The target is a YD repeat-containing protein from Haladaptatus.

Target sequence: MPHRDSDYTPLSPMATEALTHLRTRFGSSESFTYEQAGRVLREHDIESVLVDDLLETLLLRGYLYEVGDNLRITD

Starting minibinder sequence: SVAGEFNAAGQRIVERLRGVTDPQAFREGKRELRRETQAHLRRARSEAEVALIWYLAEQTLKEILALRRAAQ

A model of the two together, with the target as the first chain:
């Protein structure tokens, strides 16, 4: 069933907002660093204390993935 | 149960990281959590079990991040 995790356990509003900011700044197939992603979130007034939690949640949920030492947004 | 096996795997990661200060250990622990989550989701037999695994994964991630903050 292709929609199990998305349909059953939706991403929180803050994590969704974070993902939107990353999608706006970085293109599909673009690689970026964890630091670059964190900077994007802080530039959009997300508190520094929350940045790490949000990025790790996006990685856990599969909206971001690692490519070598960098990240990409999942299509 | 698959969720019970997953929770045990998550708790093993947390216990391995208790008292650790090496940043690399926390990075590897988070990667292991992601791998374990996907492995157990592939074995889940119901929507309810999928939801439970995600809940447990997020709780385990919170524990790992709390241990990392305590180590800094």
């Amino acid at each position: 069933m292709p929609h199990r995790d998305s349909d059953y356990t939706p991403l929180s509003p803050m994590a969704t907002e974070a993902l939107t900011h990353l999608r706006t700044r970085f293109g599909s197939s673009e690689s970026f660093t964890y630091e670059q992603a964190g900077r994007v979130l802080r530039e959009h007034d997300i508190e520094s204390v929350l940045v790490d939690d949000l990025l790790e949640t996006l990685l856990l949920r599969g909206y971001l993935y690692e490519v070598g030492d960098n990240l990409r947004i999942t299509d | 149960s698959v969720a019970g096996e997953f929770n045990a795997a998550g708790q093993r990661i947390v216990e391995r990281l208790r008292g650790v200060t090496d940043p690399q250990a926390f990075r590897e622990g988070k990667r292991e959590l992601r791998r374990e989550t996907q492995a157990h989701l592939r074995r889940a037999r119901s929507e309810a079990e999928v939801a439970l695994i995600w809940y447990l994964a997020e709780q385990t991630l919170k524990e790992i991040l709390a241990l990392r903050r305590a180590a800094q």

However plausible they seem, the structures and binding effects described here are computed predictions, not measurements.

## Design 1: Leu65Ile

What happens when Leu65, in the binder's helix 3, becomes its isomer isoleucine?

Prediction: The design ranks lower, and the starting sequence remains the parent, the best design so far on which each edit is made. Leucine rests against the target's Asp53 and Glu56, whereas isoleucine reaches only Asp53. Branching closer to the backbone probably suits this surface less well.

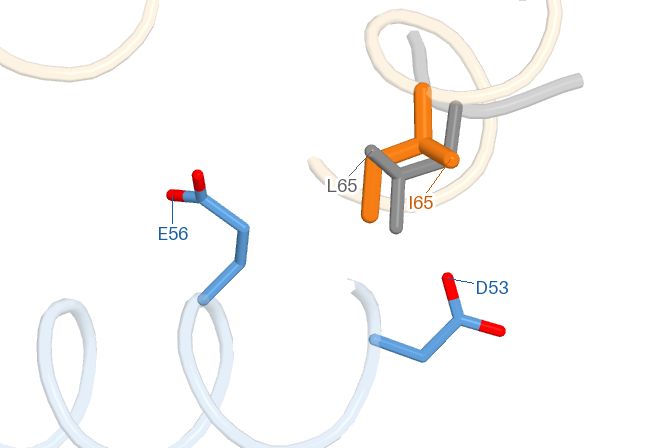
Leu65Ile beside target Asp53 and Glu56, with the old side chain in gray, the new one in orange and target residues in blue. In every panel, a dashed line is a polar contact in that particular model; the text follows the consensus of the predictions, so the two can differ.

## Design 2: Phe6Leu

Does it matter if Phe6Leu replaces an aromatic ring in the binder's helix 1 with a smaller, aliphatic side chain?

Prediction: The edit is computed to be favorable, and this design becomes the parent. Neither residue has a steady contact with the target, and elsewhere binder Trp54 loses its contact with target Asp5. The contacts do not explain the gain, which might come from packing within the binder.

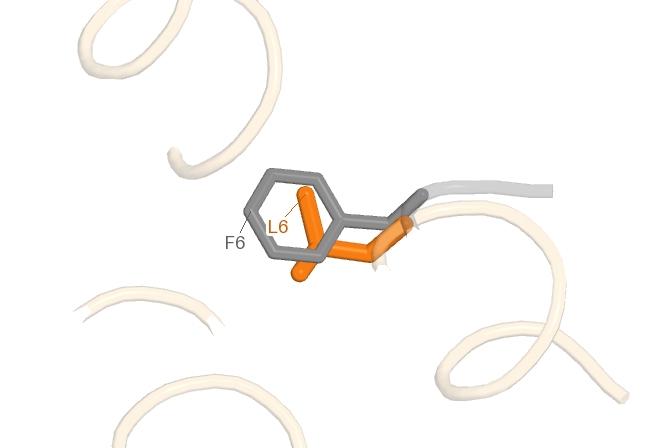
Phe6Leu, with no target residue near enough to draw.

## Design 3: Arg42Ala

How does the binder fare when Arg42Ala removes a long, positive side chain from helix 2?

Prediction: It ranks about level with the parent, so the edit is not kept. Neither arginine nor alanine engages the target consistently, which suggests that this charge adds little to the interface.

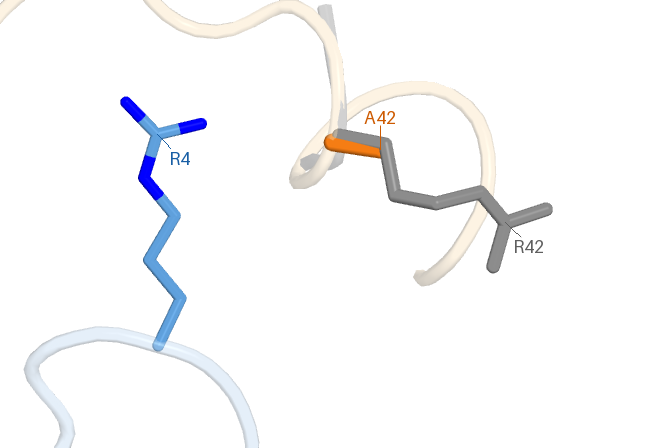
Arg42Ala, shown with target Arg4.

## Design 4: Trp54Tyr

What follows from Trp54Tyr, which puts a smaller aromatic group in the binder's helix 3?

Prediction: Computed binding is essentially unchanged, and the parent stays. Tryptophan lies against target Thr9, Leu60 and Arg61, while tyrosine keeps only Arg61. Binder Thr37 now meets Leu60, however, and may make up for some of the lost packing.

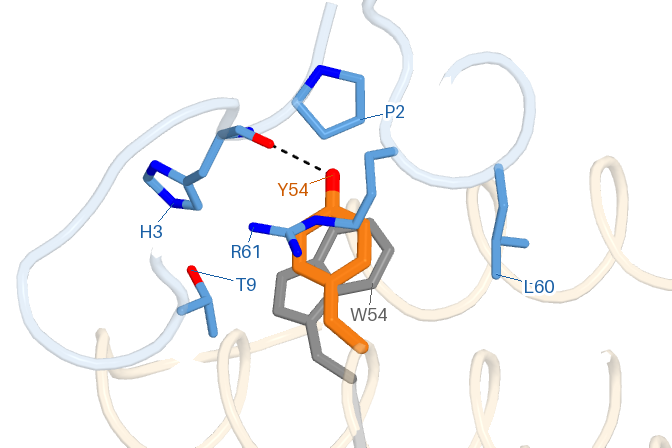
Trp54Tyr among target Pro2, His3, Thr9, Leu60 and Arg61.

## Design 5: Glu63Gln

Glu63Gln turns an acid in the binder's helix 3 into a neutral amide of similar size. Does the ranking move?

Prediction: The design performs much like the parent in silico and is set aside. Position 63 has no lasting contact with the target in either form, so there is no interface salt bridge to lose.

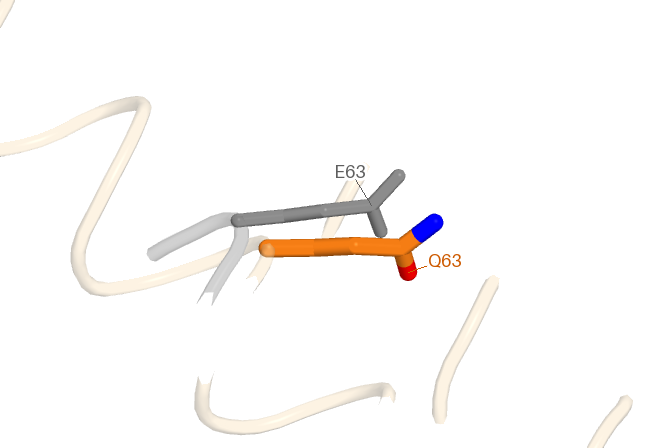
Glu63Gln, with no target residue within drawing range.

## Design 6: Arg69Lys

What is the effect of exchanging one positive residue for another through Arg69Lys in the binder's helix 3?

Prediction: The edit is predicted to weaken binding and is dropped. Arginine forms a salt bridge with target Asp53, but lysine finds no steady partner. Charge alone seems insufficient here, perhaps because the bridge needs arginine's longer reach and broad guanidinium group.

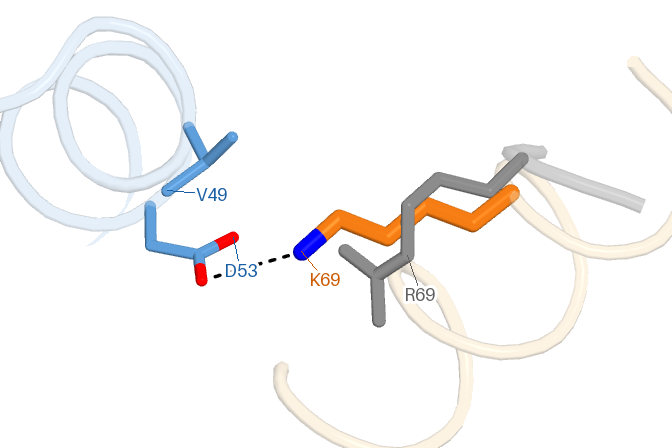
Arg69Lys near target Val49 and Asp53.

## Design 7: Glu58Asp

Glu58Asp shortens an acidic side chain in the binder's helix 3 by one methylene group. How does the design compare?

Prediction: It ranks far lower, and glutamate stays. In the parent, Glu58 leans on target Leu60 and forms a salt bridge with target Arg61. Aspartate preserves the bridge but loses Leu60, and binder Trp54 also parts from target Thr9. Glutamate's extra length probably lets it pair with the charge while keeping the surrounding packing intact.

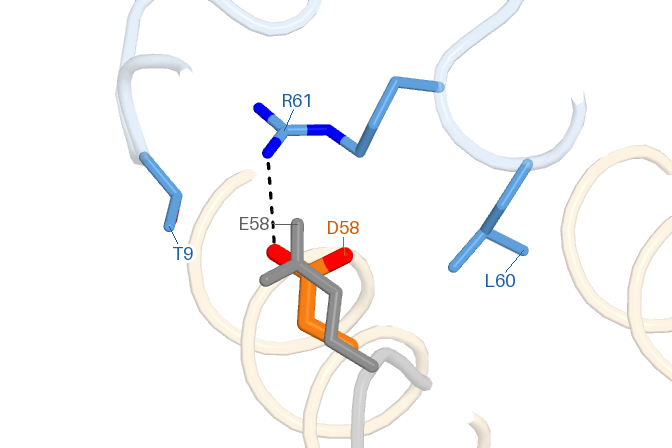
Glu58Asp with target Thr9, Leu60 and Arg61.

## Design 8: Arg68Glu

What does a switch from positive to negative, Arg68Glu, do near the end of the binder's helix 3?

Prediction: This design is predicted to bind much more tightly and becomes the parent, carrying Phe6Leu/Arg68Glu. Arginine forms salt bridges with target Asp52 and Glu56, while glutamate has no steady target contact, so the contacts do not account for the gain. One possibility is that glutamate eases repulsion among the binder's own positive residues.

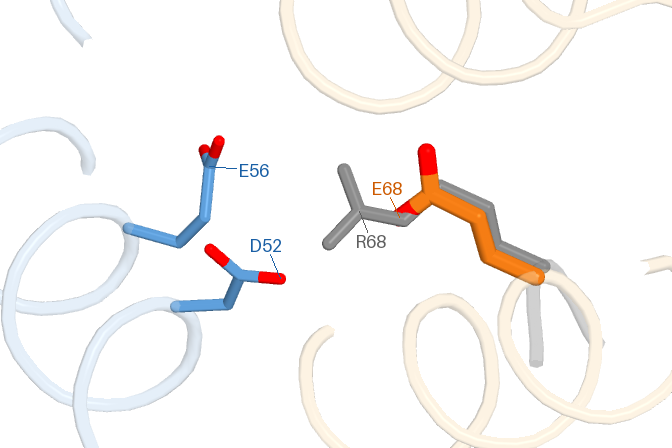
Arg68Glu alongside target Asp52 and Glu56.

## Design 9: Lys30Glu

How does a charge reversal in the binder's helix 2, Lys30Glu, turn out?

Prediction: It is computed to be strongly unfavorable and is discarded. Lys30 lies along target Glu56 and forms a salt bridge with it. The variant cannot be placed reliably on the target, so its contacts are unknown, but repulsion between the new glutamate and Glu56 is a likely cause.

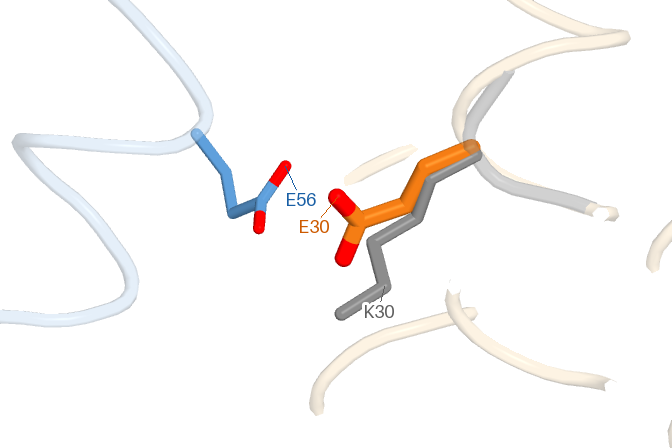
Lys30Glu overlaid on the parent's pose, with target Glu56.

## Design 10: Ala66Glu

Does adding a negative charge to the binder's helix 3 with Ala66Glu make a difference?

Prediction: The edit is computed to be roughly neutral, and the parent is retained. Binder position 66 makes no regular contact with the target before or after. Elsewhere, binder Ala51 loses touch with target Tyr8, at no evident cost.

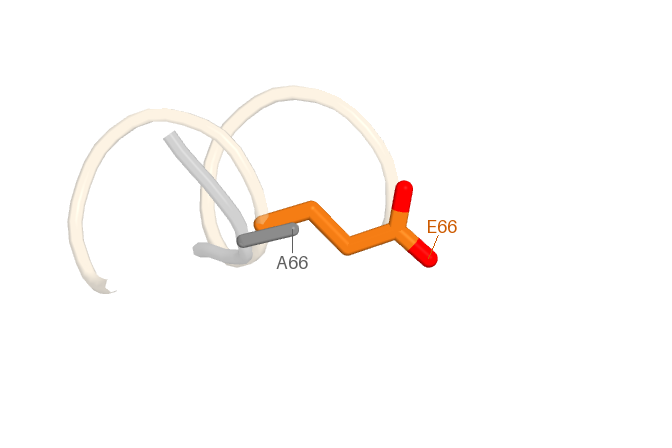
The binder's Ala66Glu edit, with no target residue close enough to show.

## Design 11: Ala48Gly

What comes of removing a methyl group from the binder's helix 3 with Ala48Gly?

Prediction: The ranking hardly moves, and the edit is not carried forward. Alanine only grazes target Tyr8, and glycine has no persistent contact. So slight a touch apparently contributes little.

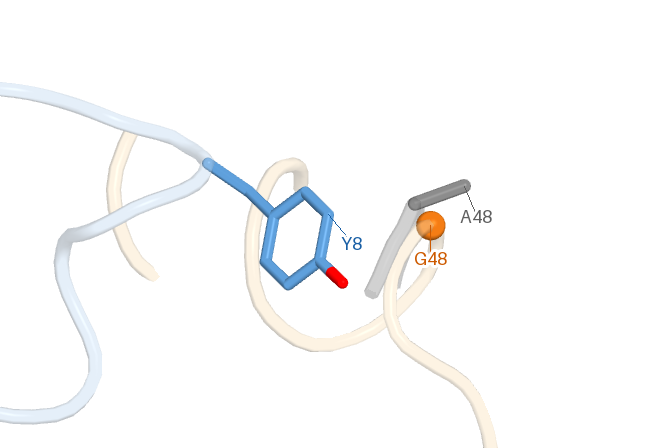
Ala48Gly next to target Tyr8.

## Design 12: Lys62Arg

Lys62Arg keeps a positive charge in the binder's helix 3 but spreads it over a larger group. What is the result?

Prediction: The design ranks about the same, leaving the parent in place. Neither lysine nor arginine settles against the target, so the added reach appears to go unused at this position.

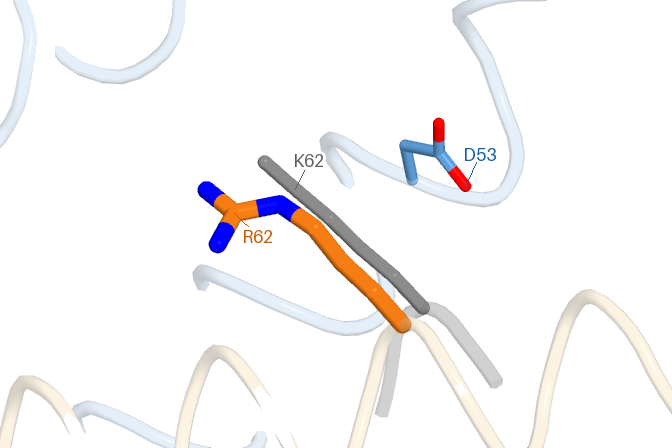
Lys62Arg, shown with target Asp53.

## Design 13: Arg34Asn

How does the binder respond when Arg34Asn puts a short, neutral amide in helix 2?

Prediction: It is predicted to bind far more weakly, and arginine is kept. Arg34 forms salt bridges with target Glu56 and Glu66 and also lies across target Leu59 and Leu60. With asparagine, no dependable binding arrangement emerges. The amide probably lacks both the charge to pair with the acids and the length to cover the leucines.

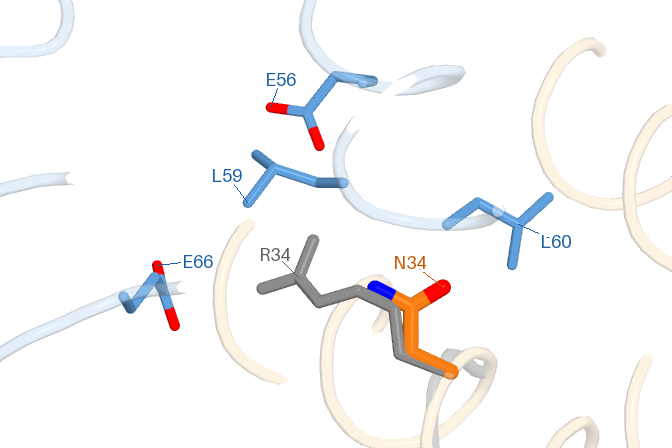
Arg34Asn superimposed on the parent's pose, with target Glu56, Leu59, Leu60 and Glu66.

## Design 14: Leu33Trp

What does a much larger hydrophobic side chain, introduced by Leu33Trp, do in the binder's helix 2?

Prediction: The design roughly matches the parent in silico and is not adopted. Leucine sits against target Leu60, whereas tryptophan only brushes it, and binder Thr37 gains a contact with that same residue. The extra bulk seems to redistribute the packing without improving it.

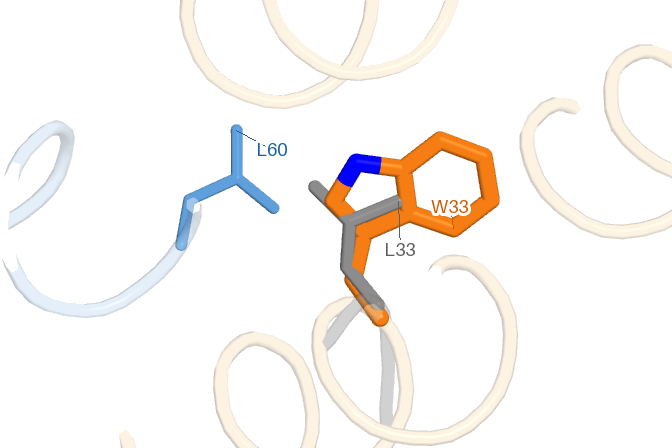
Leu33Trp beside target Leu60.

## Design 15: Arg31Asn

Arg31Asn trades a long, charged residue in the binder's helix 2 for a short, polar one. Where does this design rank?

Prediction: It ranks lower than the parent, which stays. Arg31 presses against target Glu66 and pairs with its charge, but asparagine makes only glancing contact. Binder Arg27 picks up salt bridges with target Glu66 and Asp69, plus a hydrogen bond to the backbone of target Gly68. These new interactions apparently fall short of replacing Arg31.

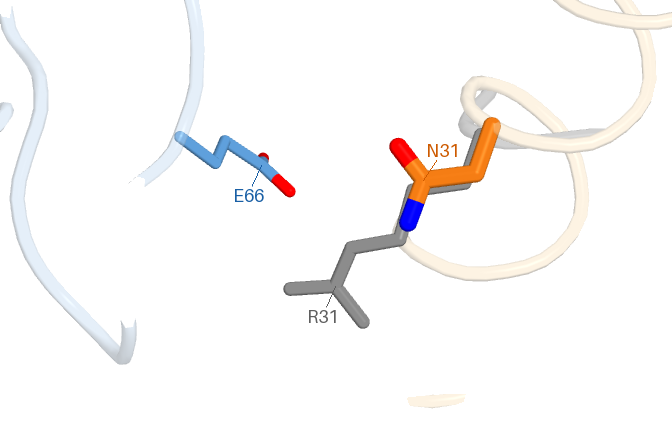
Arg31Asn near target Glu66.

## Design 16: Trp54Phe

What if Trp54Phe gives the binder's helix 3 a plain phenyl ring with no polar group?

Prediction: Modelled binding stays about the same, and the parent keeps its tryptophan. Like tyrosine, phenylalanine holds on to target Arg61 and gives up Thr9 and Leu60, while binder Thr37 comes into contact with Leu60. Together, the two designs suggest that a smaller aromatic ring is enough here.

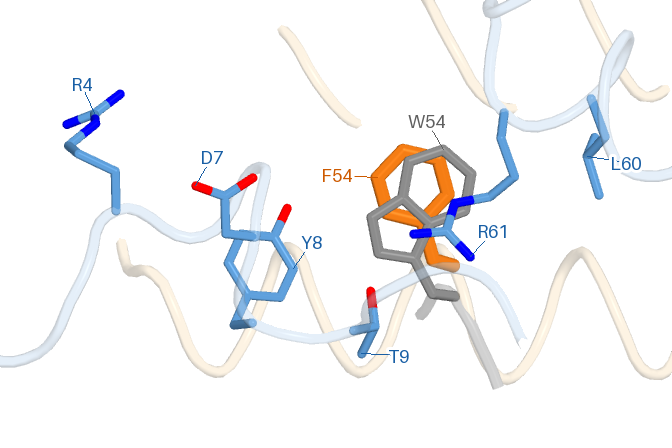
Trp54Phe among target Arg4, Asp7, Tyr8, Thr9, Leu60 and Arg61.

## Design 17: Ala57Lys

How does Ala57Lys, which places a long, positive side chain in the binder's helix 3, affect the design?

Prediction: The variant underperforms by a wide margin in silico and is dropped. Alanine's methyl group nestles against target Leu60, and with lysine the binder's placement becomes uncertain. There is probably too little room, and burying a charge against leucine would also be costly.

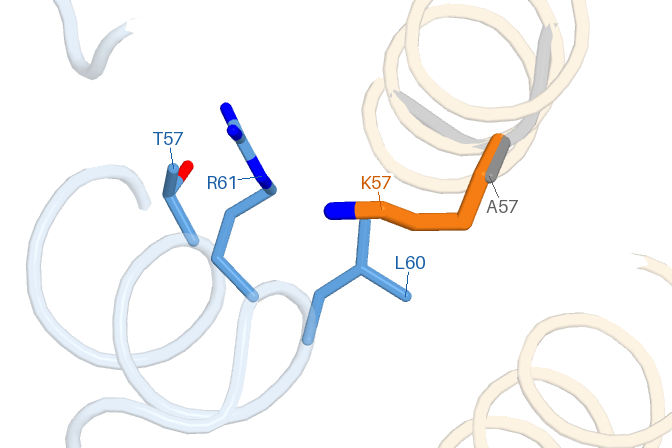
Ala57Lys laid onto the parent's pose, with target Thr57, Leu60 and Arg61.

## Design 18: Arg34Met

Arg34Met puts a flexible, nonpolar chain in the binder's helix 2. How does it compare with arginine?

Prediction: The edit is predicted to weaken binding greatly and is not kept. The modelled complex is too uncertain to assign contacts. Methionine could in principle cover target Leu59 and Leu60 as arginine does, but it cannot form the salt bridges with target Glu56 and Glu66, suggesting that hydrophobic packing alone is insufficient.

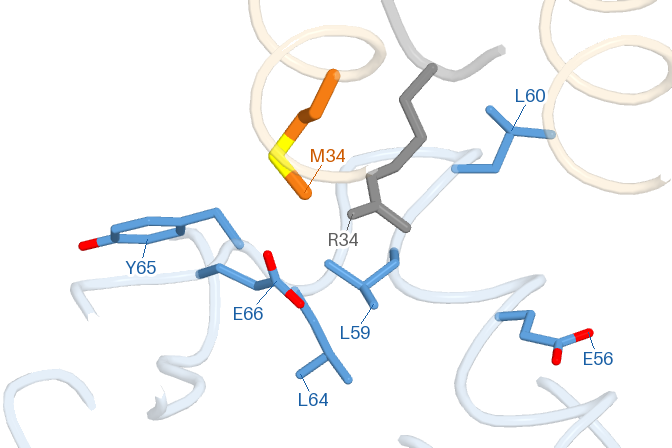
Arg34Met with target Glu56, Leu59, Leu60, Leu64, Tyr65 and Glu66.

## Design 19: Arg34Trp

What happens when Arg34Trp brings a broad aromatic surface to the same binder position?

Prediction: The design ranks far lower, and the parent stands. Again, no trustworthy arrangement replaces the one in which arginine spans the target's glutamates and leucines. Asparagine, methionine and tryptophan differ widely in size and polarity but all lack a positive charge, making the loss of the salt bridges a likely common cause.

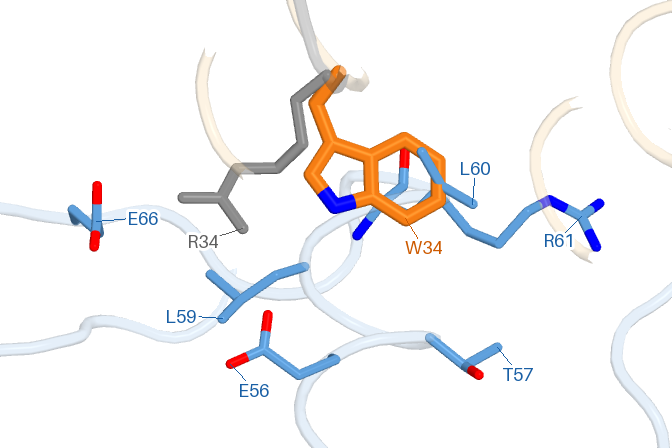
Arg34Trp overlaid on the parent's pose, with target Glu56, Thr57, Leu59, Leu60, Arg61 and Glu66.

## The best design

The best design overall is Design 8, Phe6Leu/Arg68Glu. It ranks far higher than the start and has a confidently predicted interface, although neither new residue makes steady contact with the target.

Final sequence: SVAGELNAAGQRIVERLRGVTDPQAFREGKRELRRETQAHLRRARSEAEVALIWYLAEQTLKEILALERAAQ

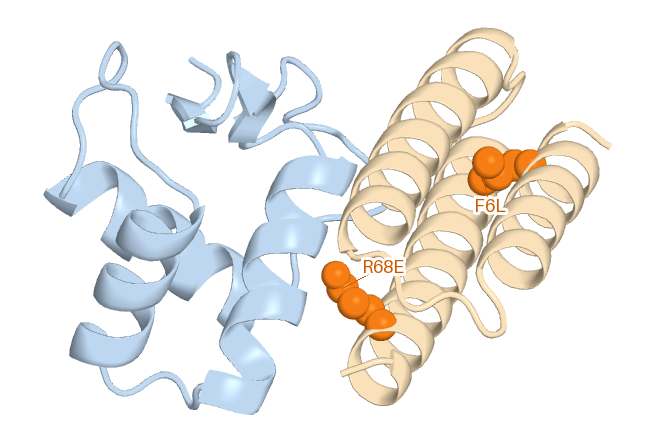
The final complex, with the target in pale blue, the binder in pale orange and the Phe6Leu/Arg68Glu side chains as orange spheres.

## What this target wants from a binder

The predictions favor long, positive side chains on binder helix 2 facing the target's acids: Lys30 for Glu56, Arg31 for Glu66, and Arg34 for both. They disfavor an acid at binder position 30 and every neutral replacement tried at 31 and 34.

Target Leu60 is the hydrophobic center of the modelled site, surrounded by binder Leu33, Arg34, Trp54, Ala57, Glu58 and Leu61. Here the predictions favor small alanine over lysine at 57, and glutamate over aspartate at 58, where it reaches both Leu60 and Arg61 of the target. Binder position 54 accepts tryptophan, tyrosine or phenylalanine, and extra bulk at 33 brings no gain. Binder Glu47 and Ala51 also meet target Tyr8, though neither is tested by an edit.

Toward the end of binder helix 3, the predictions favor leucine over isoleucine at 65, against target Asp53 and Glu56. They also favor arginine over lysine at 69, although its salt bridge with Asp53 is not among the final design's steady contacts. Even conservative swaps therefore deserve caution at the interface. Finally, they favor leucine at binder position 6 and glutamate at 68, so a residue away from the target can matter, and a modelled salt bridge is not always worth keeping.